Side-chain swaps in a minibinder against a bacterial DUF1569 protein

The target, a DUF1569 domain-containing protein: MIGDLVQTYLFALKKAVQNPPYPQPNWGNMDFQNMIEHLKITFDMLFKDIKCVTPAEKLPRQQAFLRSDRAMPQNFKTPLLPQDPLPHKFENPAEAINQLEKSCDRYLTFWRENPEANVMNPIFGELDQEMWFRFHIKHLNHHFAQFSIVVENS

The starting binder, 87 residues long: SKEKLEKLLEKVYRAMKKIIKGDPDAFEDLNDYYADFYIVLEEEGKFDKKTRKLLRKATDITDNSDKLTEEQEKKVMKFLKKIIKEQ

Predicted starting complex, target first:
């Protein structure tokens, strides 16, 4: 179920890389490969020992956002988003997607093996599997909207 | 409570007016007030499918642009007022 949904996003990215020209951003300074690499970093975040940067008094609001149906706003700002994109780390977008897929597989494996874990998110605080999944779906939808990438519905 | 939601509605309105006048920092306040609105509805235990849909319609108006018109502000207020009326 969760893995199937993640695969639909990955499939859309693979399809986009095979049908140039590559998607262009509707806002911001990321190119398509920057966005893919950013998604990889975010999935890898589960395994980083990162402190939460959100003041404790704001965490209830952040977690309420995750529980809600609200989409991530277009103008959403976070101290963890760089002003300028990082240089490309991988040779091309196809390789970046391969690396993102590996990060998604690692993420899914962790939760399959540790379904009761709670893991610190640097923006949203300590989250269980469902709340981490809500974060990733909102984040994927945000960047897919940024690049006008459509995910086929179930 | 209905009284808490009405106070939040006024805060949402004021934040939207600042956004219309070109103050982008007011989006952070608006985000906080939307979250507070959700928390209050959650505490009431009556955050049903219709209410979730109305709140989503309101937030979609403000979340899909870095600008806000008076027409959009009125639509947001209409959706949020309907939520409050049903409490």

The site ran from target Lys58 to Phe76, a helical stretch followed by a loop. The binder's second helix set Asp32, Asp36 and Glu42 against target Lys58, Arg61 and Arg67, while its second and third helices both met target Arg70. All structures and outcomes here were computed, not measured.

The first mutant, asparagine 64 to lysine, ranked better and was kept. Both side chains, in a binder loop, only grazed target Gln74. Neighbouring binder Ser65 gained a backbone hydrogen bond to target Asn75, so the benefit may have been indirect.

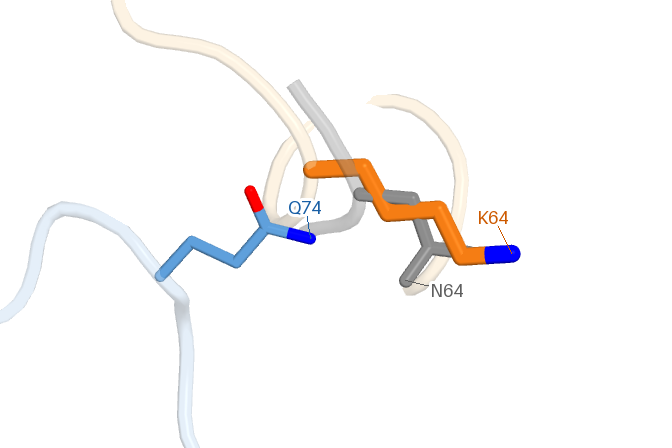
Asparagine 64 to lysine near target Gln74, with the old side chain gray, the new one orange and target residues blue. Here and below, any dashes link polar atoms that lie close in one sampled model; some don't hold up in repeat predictions, and the text doesn't count them.

Swapping isoleucine 39 to tryptophan, in the second helix, made the modelled interface deteriorate sharply. Isoleucine had rested on target Ala64. The ring also reached target Pro60, but binder Asp32 lost its packing on Arg61, suggesting that the bulk disturbed the fit.

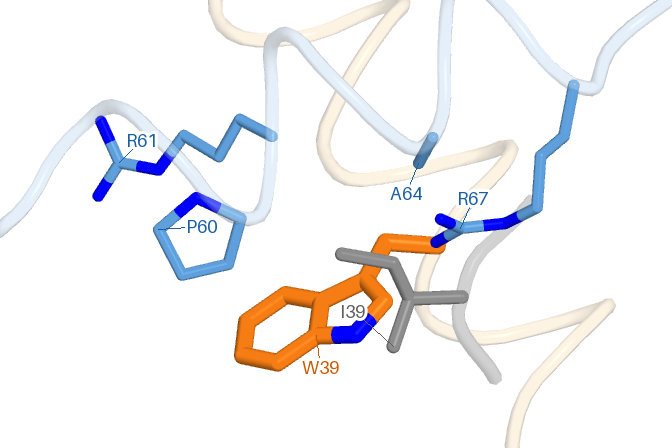
Isoleucine 39 to tryptophan, with target Pro60, Arg61, Ala64 and Arg67.

Alanine 35 to asparagine, on the same helix, was predicted to bind worse. Alanine had lain against target Arg61. Asparagine did too, bonding to its backbone and touching target Phe65, and salt bridges formed nearby. These added contacts did not explain the decline.

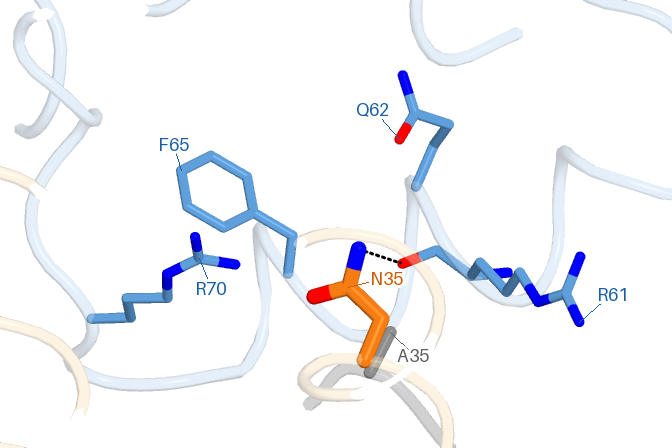
Alanine 35 to asparagine, with target Arg61, Gln62, Phe65 and Arg70.

Alanine 35 to leucine also ranked worse. Leucine likewise reached target Arg61 and Phe65, while binder Asp36 stopped packing on Arg61. With both polar and nonpolar replacements falling behind, the position probably had room only for something small.

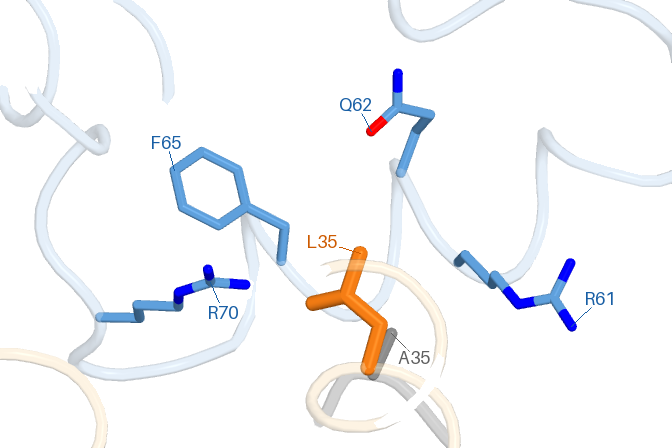
Alanine 35 to leucine, with target Arg61, Gln62, Phe65 and Arg70.

Tyrosine 38 to leucine, also in the second helix, ranked about level and was not adopted. Leucine covered target Ala64 and Ser68 as tyrosine had, so the aromatic ring seemed dispensable.

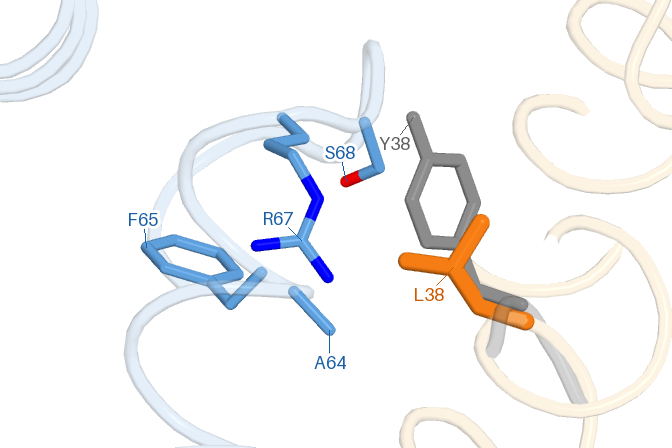
Tyrosine 38 to leucine, with target Ala64, Phe65, Arg67 and Ser68.

A double mutant, threonine 51 to phenylalanine with aspartate 66 to glutamine, outperformed the best design so far in silico, and both swaps were kept. Position 51, in the third helix, had no consistent target contact either way, and loop position 66 only brushed target Asn75. Elsewhere, binder Glu28 gained a salt bridge to target Lys58, and binder Lys64 settled against Gln74. Neither swap could be credited alone.

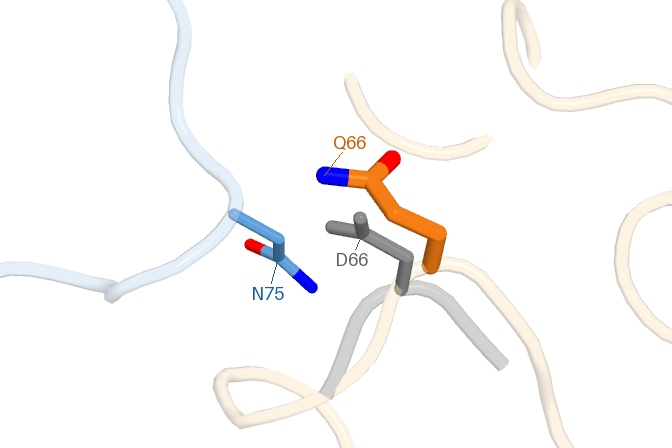
Aspartate 66 to glutamine, with target Asn75.

With tyrosine 38 to isoleucine, the modelled interface improved, and the swap was carried forward. In this background tyrosine had leaned only on target Ser68. Isoleucine covered Ala64 too, and binder Phe47 came to rest on Ser68. A compact, branched side chain may have nested better against these small residues.

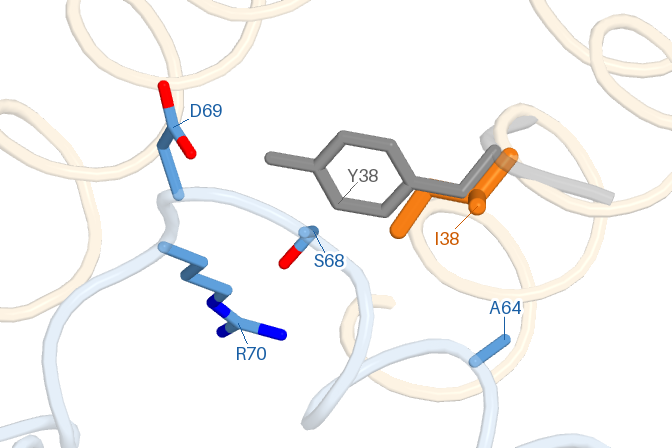
Tyrosine 38 to isoleucine, with target Ala64, Ser68, Asp69 and Arg70.

Threonine 59 to isoleucine, in the third helix, ranked far worse. Either residue touched target Arg70, but the surroundings loosened: binder Tyr34 left Arg70, Asp63 lost its backbone hydrogen bond to target Asn75, and Lys64 came off target Gln74.

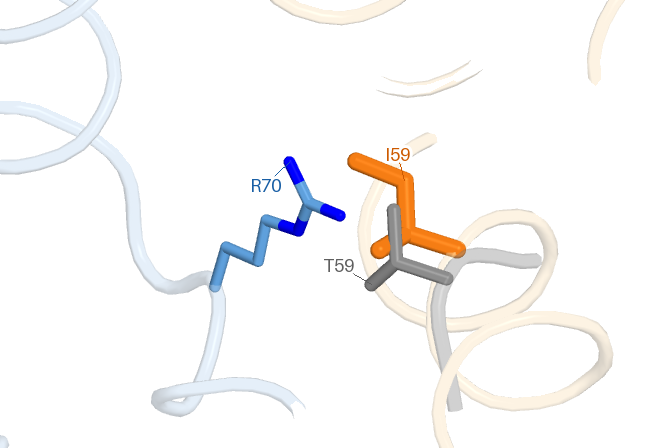
Threonine 59 to isoleucine, with target Arg70.

Aspartate 36 to proline, together with aspartate 63 to alanine, was predicted to bind far worse. Binder Asp36 had formed a salt bridge with target Arg61. Asp63, in the third helix, had formed one with Arg70, while touching Pro73 and bonding backbone to backbone with Gln74 and Asn75. The mutant could not be placed reliably on the target. Either lost charge, or proline's tendency to break a helix, could have been responsible.

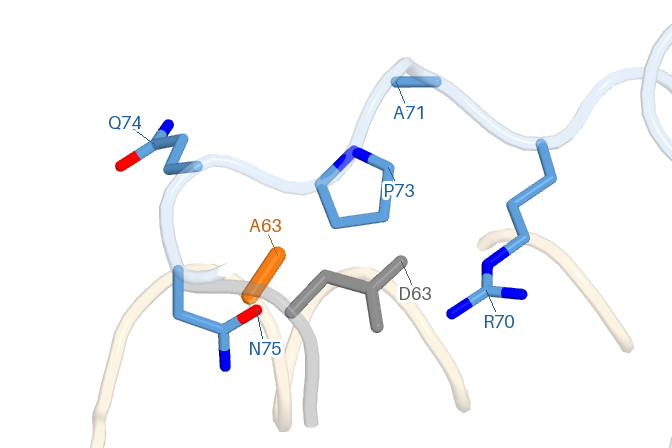
Aspartate 63 to alanine, overlaid on the earlier design's pose, with target Arg70, Ala71, Pro73, Gln74 and Asn75.

Isoleucine 38 to valine left the ranking essentially unchanged, and isoleucine stayed. Valine, a carbon shorter but branched at the same place, held target Ala64 and let go of Ser68, apparently at little cost.

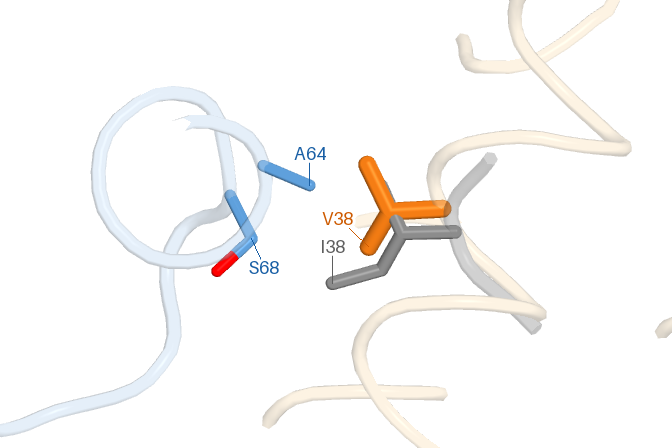
Isoleucine 38 to valine, with target Ala64 and Ser68.

Isoleucine 38 to leucine underperformed heavily in silico. Leucine still covered target Ala64 and Ser68, yet binder Arg52 lost its hydrogen bond to the backbone of target Arg67, and the contacts of binder Asp63 with Asn75 and Lys64 with Gln74 disappeared. Leucine had matched tyrosine earlier, but both the background and the comparison had changed. Branching close to the backbone, as in isoleucine and valine, seemed to suit this spot.

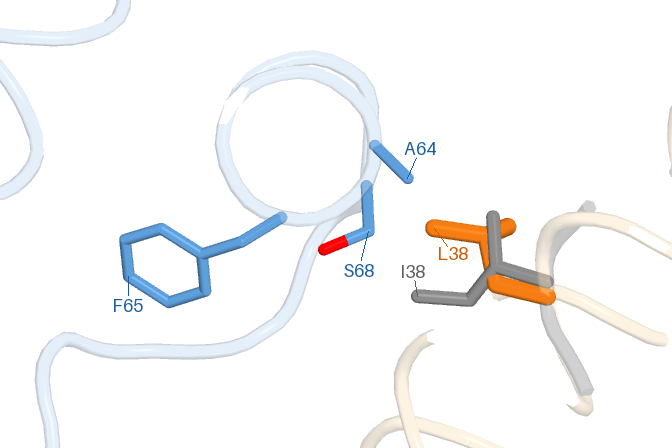
Isoleucine 38 to leucine, with target Ala64, Phe65 and Ser68.

The mutant with threonine 59 to valine ranked far worse. It still touched target Arg70, but shed the same surrounding contacts as isoleucine had at this position. Valine is nearly threonine's size, with a methyl replacing the hydroxyl, so bulk alone was an unlikely cause.

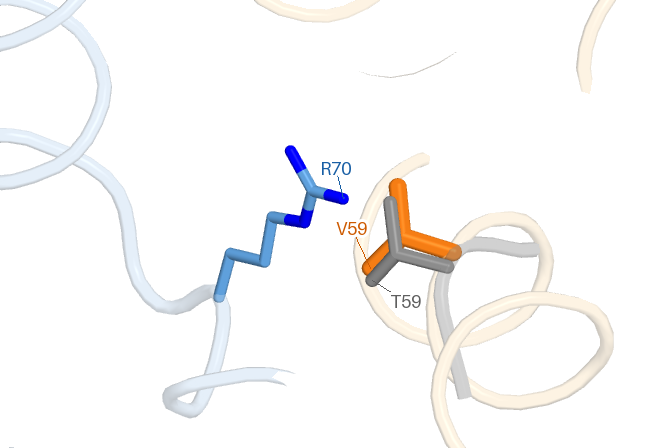
Threonine 59 to valine, with target Arg70.

Glutamate 28 to tryptophan, in the second helix, performed about the same in silico and was set aside. A salt bridge to target Lys58 gave way to packing on Phe76, and binder Lys64 slipped off Gln74. The gains and losses may have cancelled.

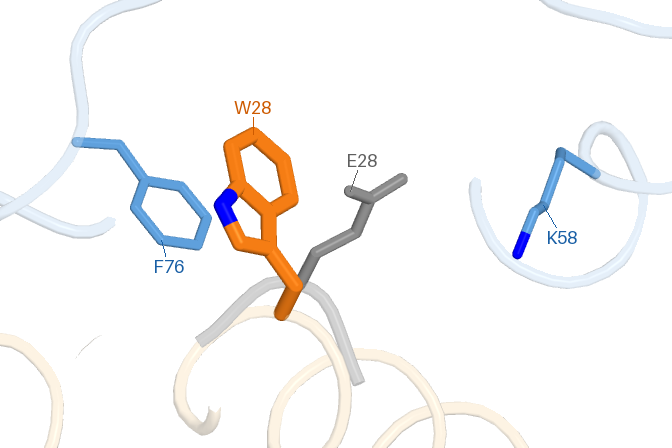
Glutamate 28 to tryptophan, with target Lys58 and Phe76.

Under arginine 52 to phenylalanine plus aspartate 63 to leucine, the modelled interface deteriorated severely. Binder Arg52, in the third helix, had paired with target Asp69 and bonded to the backbone of Arg67, while Asp63 had paired with Arg70. Nonpolar replacements could supply neither charge, and no dependable pose emerged. Both mutants lacking Asp63 fared this way, which hinted at its importance, though neither isolated it.

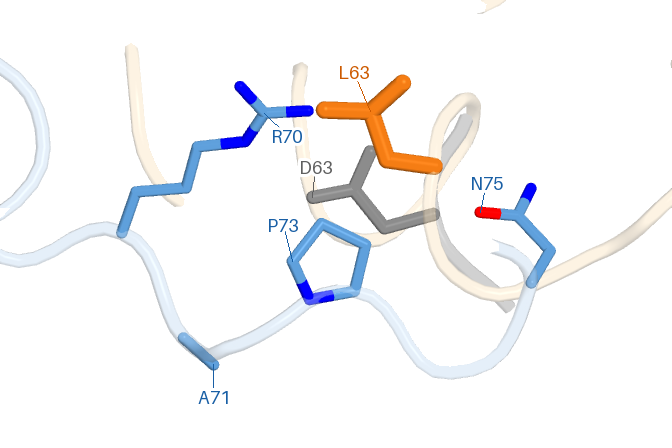
Aspartate 63 to leucine, overlaid on the earlier design's pose, with target Arg70, Ala71, Pro73 and Asn75.

Threonine 59 to glycine was predicted to bind about as well as the best design so far, and was not kept. Glycine scarcely reached target Arg70, but binder Leu55 now packed there. The hydroxyl was therefore not essential, and the trouble with valine and isoleucine may have been a branched, wholly nonpolar group beside the arginine.

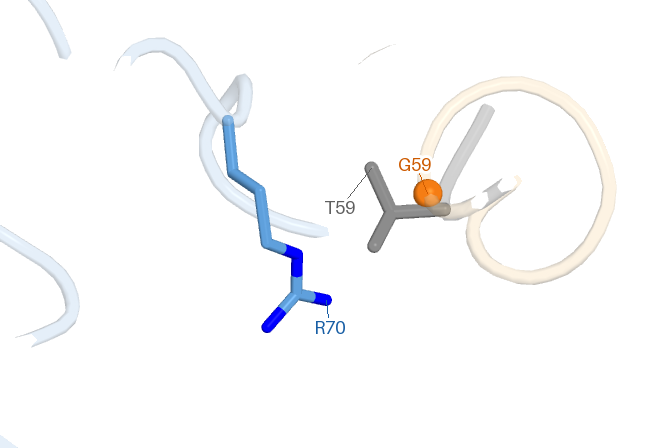
Threonine 59 to glycine, with target Arg70.

The best design overall carried Ile38, Phe51, Lys64 and Gln66. It ranked far better than the start, with a confidently predicted interface.

Its sequence: SKEKLEKLLEKVYRAMKKIIKGDPDAFEDLNDYYADFIIVLEEEGKFDKKFRKLLRKATDITDKSQKLTEEQEKKVMKFLKKIIKEQ

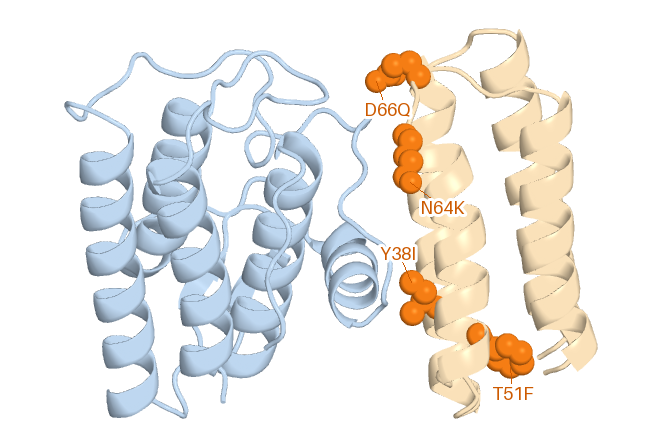
The final complex, with the target pale blue, the binder pale orange and side chains changed from the start as orange spheres.

For this target, the predictions favored a binder that met charge with charge: Asp32, Asp36, Glu42 and Asp63 facing target Lys58, Arg61, Arg67 and Arg70, and Arg52 facing target Asp69, although none was tested singly. Against the target helix they favored modest nonpolar side chains, with alanine at binder position 35, isoleucine or valine at 38 and isoleucine at 39. Position 59 accepted threonine or glycine, and position 28 tolerated glutamate or tryptophan. Binder residues 62 to 66 lay along target Gln74 and Asn75, largely through backbone hydrogen bonds, and several poorer mutants loosened this contact. The predictions argued against larger residues at 35, tryptophan at 39, leucine in place of Ile38, valine or isoleucine at 59, and paired swaps that stripped charges from the interface.